The target was Discriminator of mRNA degradation.

Target sequence: MTKMWWCHGVYNVYEYGRFKMSSTYARRVNAKTQVDAACEIVEWYAEFNAIEYMYEIVTINVVQIDTSLIQ

Starting minibinder sequence: MTEEEREQQQAIENVVSARRQTAASLGVPAEDAEAIIDEFLEELAGEDFDPETYGEQLQNFAARNLMKFIRRYFARKAAQ

Here is the predicted structure of the unmutated complex.
């Protein structure tokens, strides 16, 4: 039941609590549902947060990858 | 309000604002997203984070708990 998803969107970076920059991400995620894929994105970036540097996911666009085309 | 409290309040507002946008990008109507945020804030009120690493702890807490409520919302919709 696990599917492959292409997740992309915008994130913000804060340095010592002050906004530093916005950037984009794109990442493949294996998950059962679209929402599970979104949760994985948020949790993954949360692992890198620290006092000096914090990542904040803003948008998540989730598109299912049709693996029949990859074979 | 102390500088510490101001910084914590700003961090909460940032998390809420970002997660509101996340919910919207996933197709959650605005009123439903606000209900999800209210549940998150009730859960957050019970936490006692270390002030030294408050922002990191908040982001990790939000990743685990705010997404939990978003996931529950979609599970309810899927059960219709």
């Amino acid at each position: 039941m696990t599917k492959m998803w292409w997740c992309h969107g915008v994130y913000n970076v804060y340095e010592y609590g002050r906004f530093k920059m916005s950037s984009t991400y794109a990442r493949r995620v294996n998950a059962k549902t679209q929402v599970d894929a979104a949760c994985e994105i948020v949790e993954w970036y949360a692992e890198f947060n620290a006092i000096e540097y914090m990542y904040e996911i803003v948008t998540i666009n989730v598109v299912q990858i049709d693996t029949s085309l990859i074979q | 309000m102390t500088e510490e409290e101001r910084e914590q309040q700003q961090a909460i507002e940032n998390v809420v604002s970002a997660r509101r946008q996340t919910a919207a990008s996933l197709g959650v109507p605005a009123e439903d997203a606000e209900a999800i945020i209210d549940e998150f804030l009730e859960e957050l009120a019970g936490e006692d984070f270390d002030p030294e690493t408050y922002g990191e702890q908040l982001q990790n807490f939000a990743a685990r708990n705010l997404m939990k409520f978003i996931r529950r919302y979609f599970a309810r919709k899927a059960a219709q």

All structures and effects on binding described here were computed by a structure prediction model, and none was measured in a laboratory.

The first candidate, Q21->W in binder helix 1, was predicted to be strongly deleterious against the starting design, which served as the initial reference. The glutamine had rested against V58 in a target strand, and with tryptophan the binder could no longer be placed reliably. The large indole may have been too much for this site.

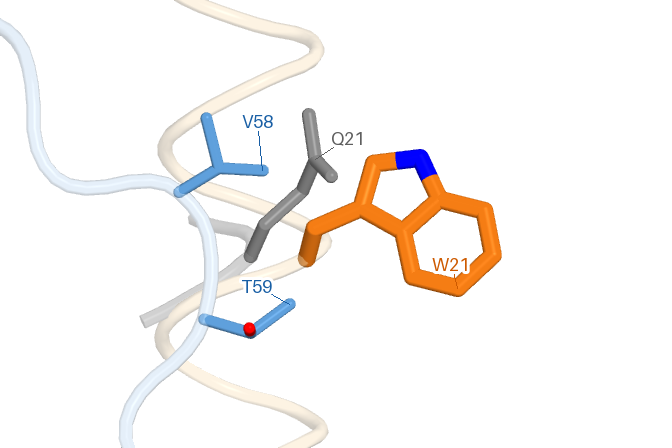
Q21->W beside target V58 and T59, with the old side chain in gray, the new one in orange and target residues in blue. Dashes in these pictures mark polar contacts in a single prediction; the discussion ignores those that don't recur across predictions.

T22->M/N60->R/A63->H was predicted to be deleterious. Binder T22 had hydrogen-bonded to the backbone of target V58 and leaned on I60, while N60 and A63 in binder helix 3 only grazed a target helix. No dependable pose remained. Losing the threonine hydroxyl was one plausible cause, and crowding at position 63 another.

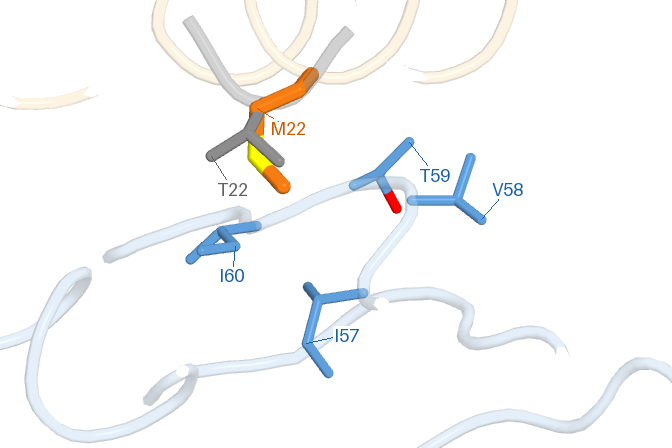
T22->M beside target I57, V58, T59 and I60.

M67->V, in helix 3, was predicted to be strongly beneficial and became the reference. Methionine had contacted target A38, C39 and V42, whereas valine met C39, V42 and E43. Binder N60 gained a hydrogen bond to target N49 and binder I70 reached target C39, although binder L26 left target A38. The shorter hydrophobic side chain probably let helix 3 settle better against the target.

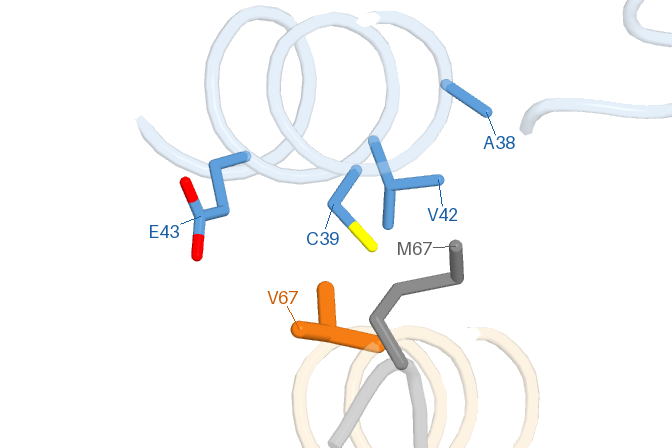
M67->V with target A38, C39, V42 and E43.

The prediction for Q21->F/L26->M/G55->Q was neutral, and the reference was kept. Binder F21 still lay on target V58 and binder M26 on target I60. Binder Q55 reached target G17 and M54, where glycine had only brushed M54. An aromatic ring could thus be accommodated at position 21, at least alongside these other changes.

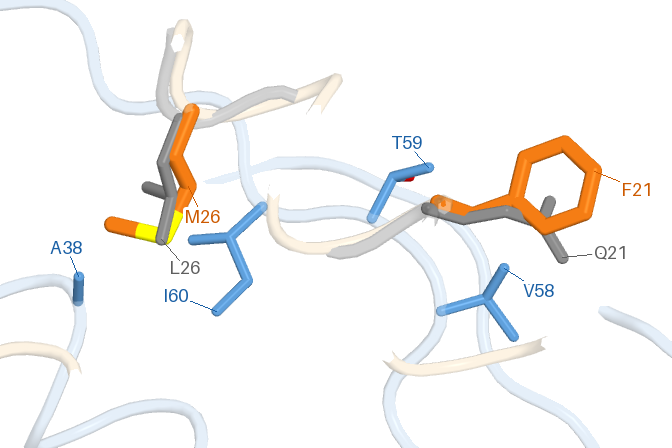
Q21->F/L26->M with target A38, V58, T59 and I60.

Q21->I/L26->A was predicted to be highly deleterious. The original residues had covered target V58 and I60, and the candidate had no trustworthy placement. Alanine may have been too short to shield the hydrophobic I60, though the branched isoleucine could also have contributed.

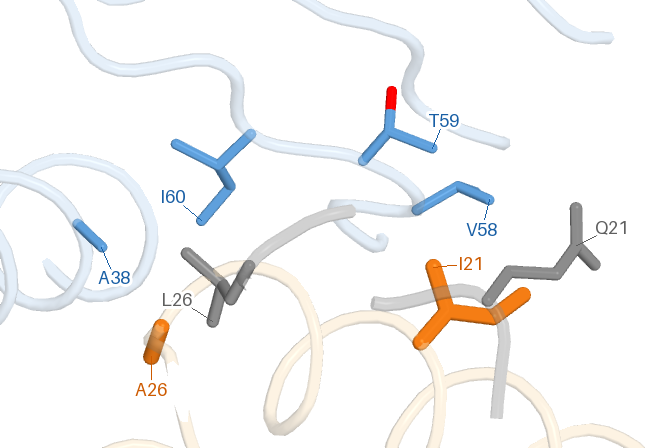
Q21->I/L26->A near target A38, V58, T59 and I60.

For T22->Y/S25->W/A63->W, the predicted effect was strongly deleterious. Binder T22 and S25 had hydrogen-bonded to the target backbone at V58 and I60, respectively, and binder A63 had lightly touched target V42 and A46. The pose became uncertain, suggesting that large aromatics did not fit where small residues had approached the target closely.

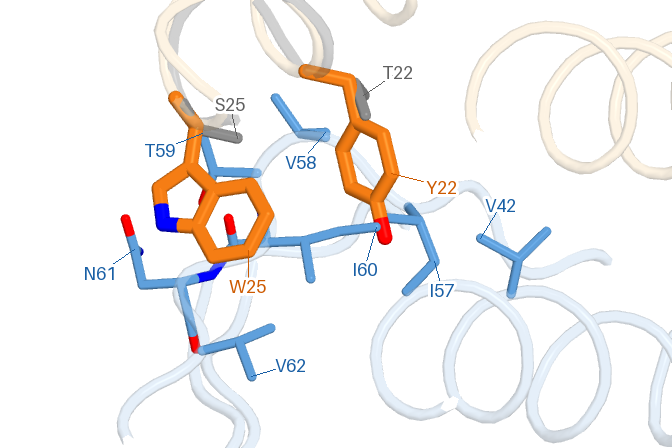
T22->Y/S25->W overlaid on the reference pose, with target V42 and I57 through V62.

N14->E/A63->L was predicted to be deleterious. Binder position 14 stayed in marginal contact with target Y14 and E56, while L63 engaged target V42, Y45, A46 and I57. The binder's own E56 moved from target A50 to Y16 and G17, and binder Q59 traded its hydrogen bond to target E56 for contact with Y14. Leucine may have won its extra contacts by displacing helix 3.

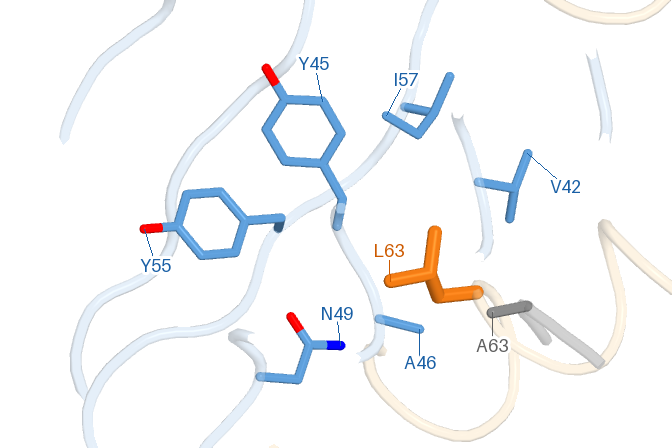
A63->L among target V42, Y45, A46, N49, Y55 and I57.

T53->S/E56->K was predicted to be beneficial, and both changes entered the reference. In the binder loop, serine kept the threonine's contact with target I51. Binder K56 lay against target N49 and A50, where glutamate had met A50 and I51. Lysine's longer aliphatic stem may have suited this target loop, but the contacts changed little and neither change was tested alone.

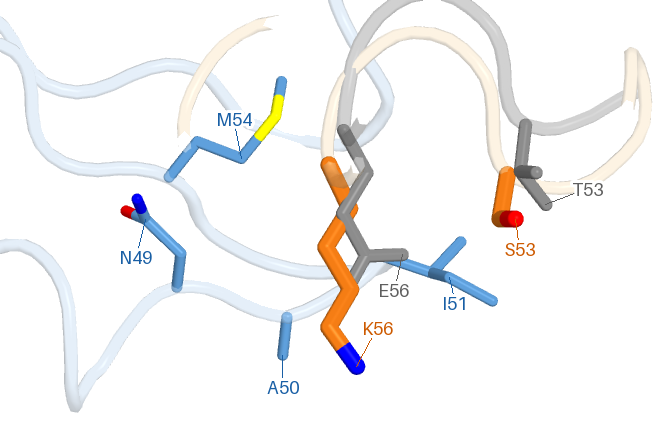
T53->S/E56->K with target N49, A50, I51 and M54.

A strongly deleterious effect was predicted for L26->Q/I70->A. Binder L26 had covered target I60, and binder I70 had covered target C39. With one made polar and the other shortened, no reliable complex emerged, consistent with a need for hydrophobic contact at one or both sites.

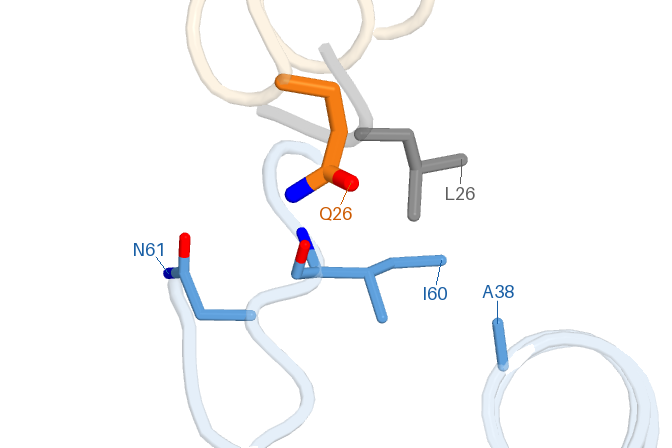
L26->Q overlaid on the reference pose, with target A38, I60 and N61.

N14->H/V67->Y was predicted to be severely deleterious. Binder H14 added hydrogen bonds to target Y14 and E56, but Y67 kept only target C39 and E43, losing V42. The hydrogen bonds from binder Q59 to target E56 and from binder N60 to target N49 also disappeared. The bulky tyrosine probably undid the fit that valine had allowed.

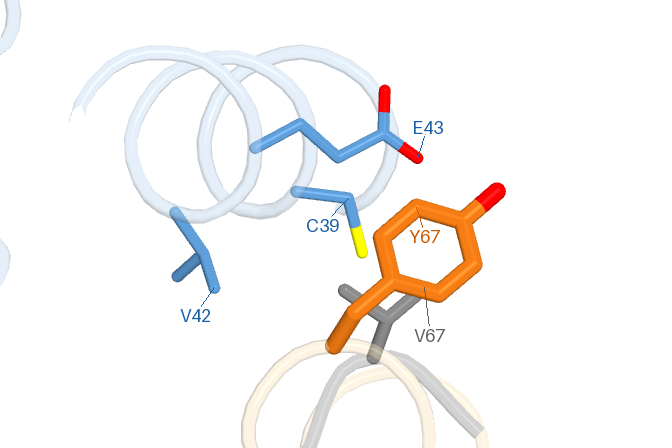
V67->Y against target C39, V42 and E43.

N14->R/Q59->M was predicted to be neutral and was not adopted. Arginine lay on target Y14 as asparagine had. Binder Q59 had touched target M54 and hydrogen-bonded to E56, whereas methionine spread over target Y14, M54 and E56. Broader nonpolar contact may have offset the lost bond.

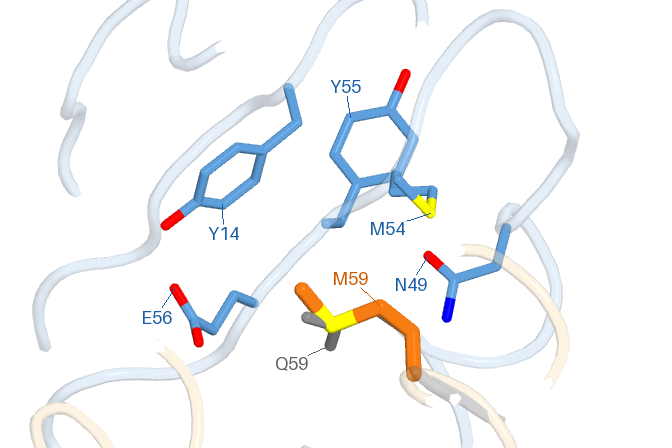
Q59->M with target Y14, N49, M54, Y55 and E56.

The candidate G55->Q/K56->F/Q59->F was predicted to be beneficial and replaced the reference. Binder Q55 reached target G17 and M54, and F56 added target I51 and M54 to the lysine's contacts with N49 and A50. Binder F59 gave up the hydrogen bond to target E56 and lay on Y14 and M54. All three new side chains thus met target M54, and burying this largely hydrophobic patch was a likely source of the gain, though their shares could not be separated.

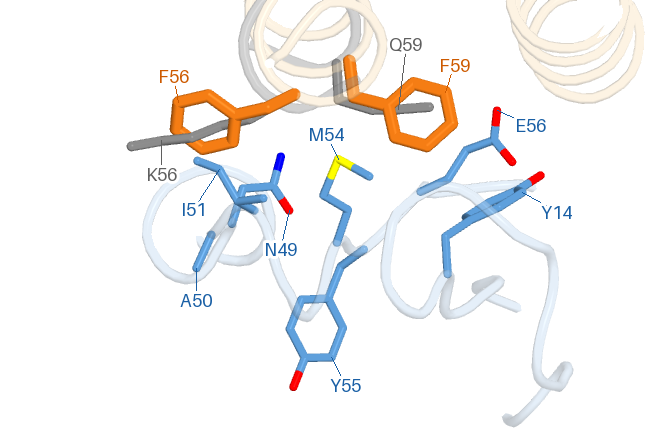
K56->F/Q59->F with target Y14, N49, A50, I51, M54 and E56.

N14->V/A63->T was predicted to be strongly deleterious. Valine preserved the contact with target Y14. Threonine pressed on target A46, which alanine had only skimmed, and binder N60 lost its hydrogen bond to target N49. Even a small branched residue at 63 may have held the helices apart, although the valine could not be excluded as a cause.

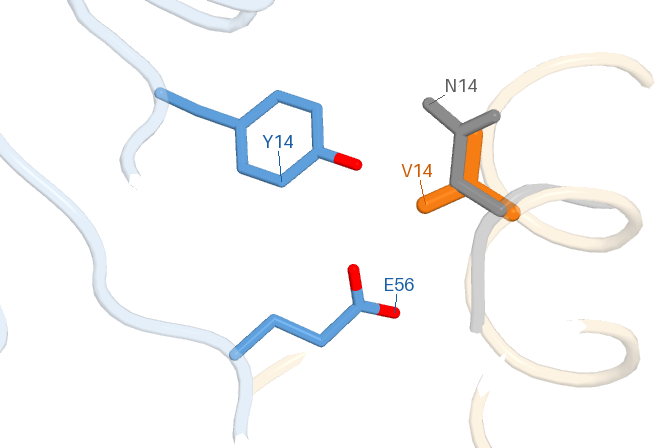
N14->V beside target Y14 and E56.

With L26->A/F59->L, the prediction was highly deleterious. Binder L26 had covered target I60 and binder F59 had covered target Y14 and M54, and the candidate could not be docked with confidence. Every candidate with alanine or glutamine at 26 had behaved this way, which pointed to that position without clearing the loss of the ring at 59.

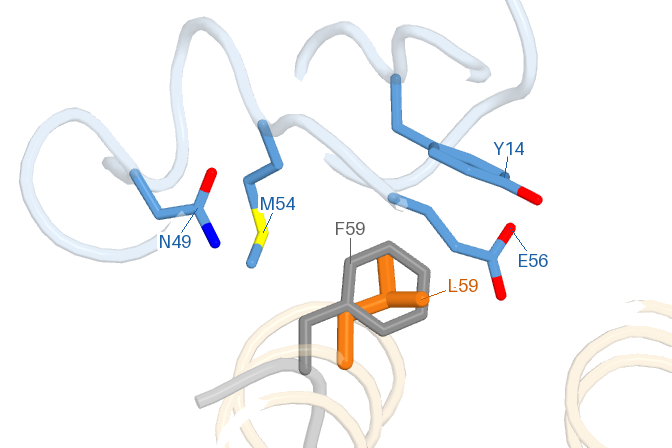
F59->L with target Y14, N49, M54 and E56.

F56->V/F59->E/A63->Y was predicted to be strongly deleterious. Binder V56 held only target A50 and I51, and binder E59 placed a negative charge near the like-charged target E56. Binder N14 also lost target Y14. Tyrosine at 63 contacted target V42, Y45, A46 and I57 and hydrogen-bonded to the backbone of Y55 and I57. Those additions apparently could not make up for repulsion and thinner hydrophobic cover, or themselves reflected crowding.

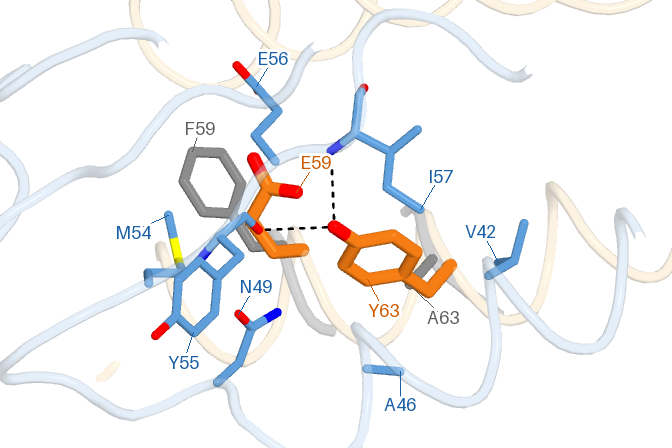
F59->E/A63->Y among target V42, A46, M54, Y55, E56 and I57.

A63->K/V67->G/R71->K had a large deleterious effect in the prediction. Binder K63 reached target A46 and the backbone of F48, but G67 retained only faint contact with target C39 and V42. Binder K71 stayed on target C39 without the arginine's salt bridge to D36. Either loss could have mattered, as could the bulk at 63 or glycine's tendency to destabilize helices.

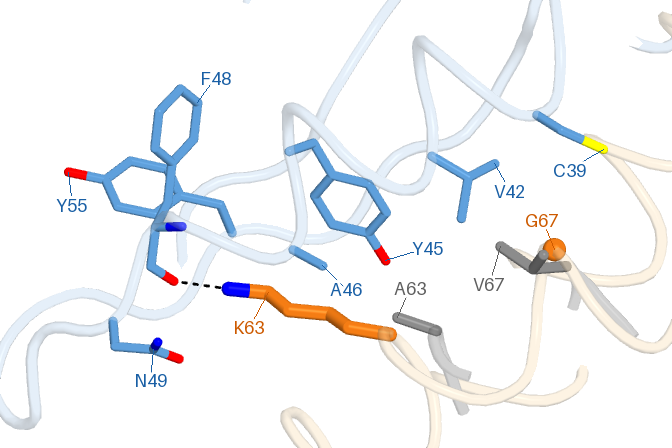
A63->K/V67->G with target C39, V42, Y45, A46, F48 and N49.

N14->S/V15->L/Q55->S was predicted to be neutral, leaving the reference in place. Binder S14 added hydrogen bonds to target Y14 and E56. Binder L15 lay against target E56 and made a backbone hydrogen bond with it, where valine had hardly reached. Binder S55 kept target M54 but lost G17. The added polar contacts brought no net gain, perhaps because water could satisfy the same groups.

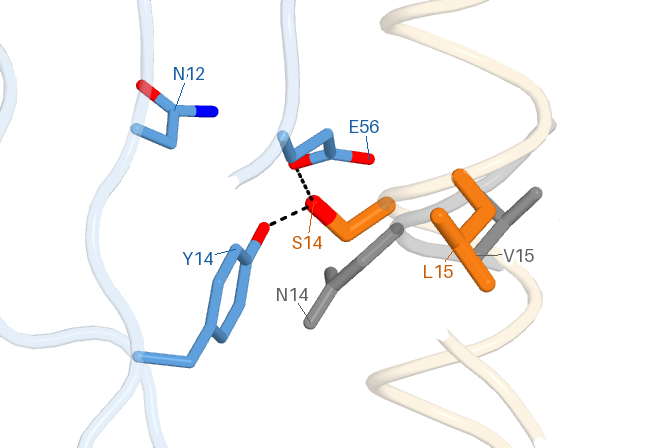
N14->S/V15->L near target N12, Y14 and E56.

For Q21->R/Q55->G/F56->L, the predicted effect was neutral, and the changes were not kept. Arginine maintained the contact with target V58. Glycine lost target G17 and most contact with M54, and leucine held only target N49 and A50, while binder F59 gained contact with target E56. The contacts did not fully explain this tolerance, but it suggested that the retained F59 mattered more than Q55 or the ring at 56.

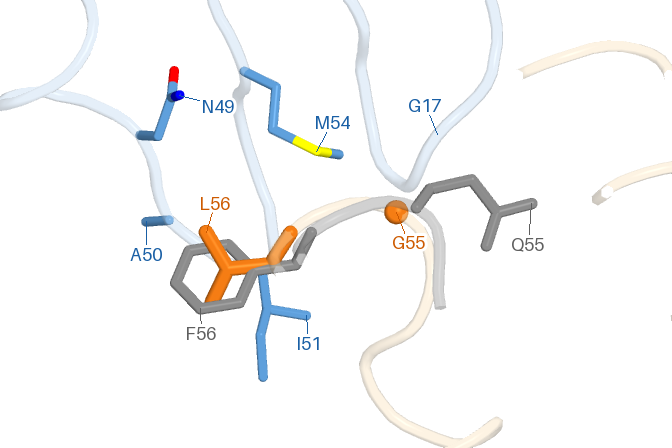
Q55->G/F56->L with target G17, N49, A50, I51 and M54.

The best design overall carried T53->S/G55->Q/E56->F/Q59->F/M67->V. Together these changes were predicted to be strongly beneficial relative to the start, and the interface was modelled with confidence.

Final sequence: MTEEEREQQQAIENVVSARRQTAASLGVPAEDAEAIIDEFLEELAGEDFDPESYQFQLFNFAARNLVKFIRRYFARKAAQ

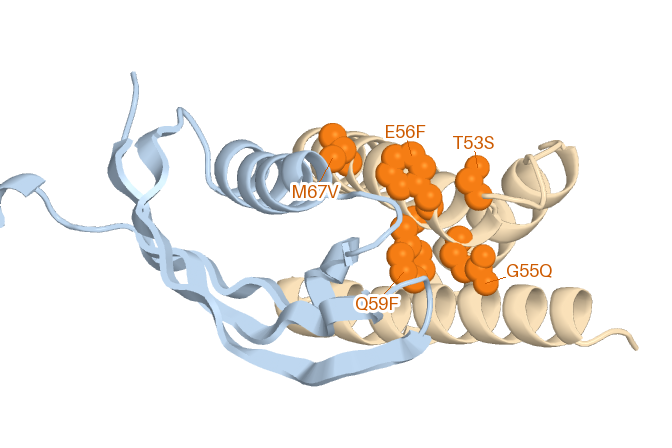
The whole final complex, with the target in pale blue, the binder in pale orange and side chains that differ from the start as orange spheres.

The predictions favored a binder that covered three areas of the target. Along the target strand from E56 to I60, they favored small hydroxyl-bearing residues at binder 22 and 25, hydrogen-bonded to the backbone, and leucine or methionine at binder 26 over target I60. On the target helix, they favored a compact valine at binder 67 against C39, V42 and E43, the only gain traced to a single change. Binder L66, I70 and F74 extended that hydrophobic face, and binder R71 paired with target D36. Around target Y14, M54 and the N49 to I51 loop, they favored phenylalanine at binder 59 and a sizeable hydrophobic residue at 56, with binder N60 hydrogen-bonded to target N49. Binder positions 14, 21 and 55 each accepted several side chains.

The predictions disfavored tryptophan at binder 21. On the less direct evidence of combined changes, they also disfavored bulky residues at 22 and 25, a short or polar residue at 26, an acid at 59, and tyrosine or glycine at 67. They favored keeping alanine at binder 63, since every candidate that enlarged it fared worse, even when it added contacts.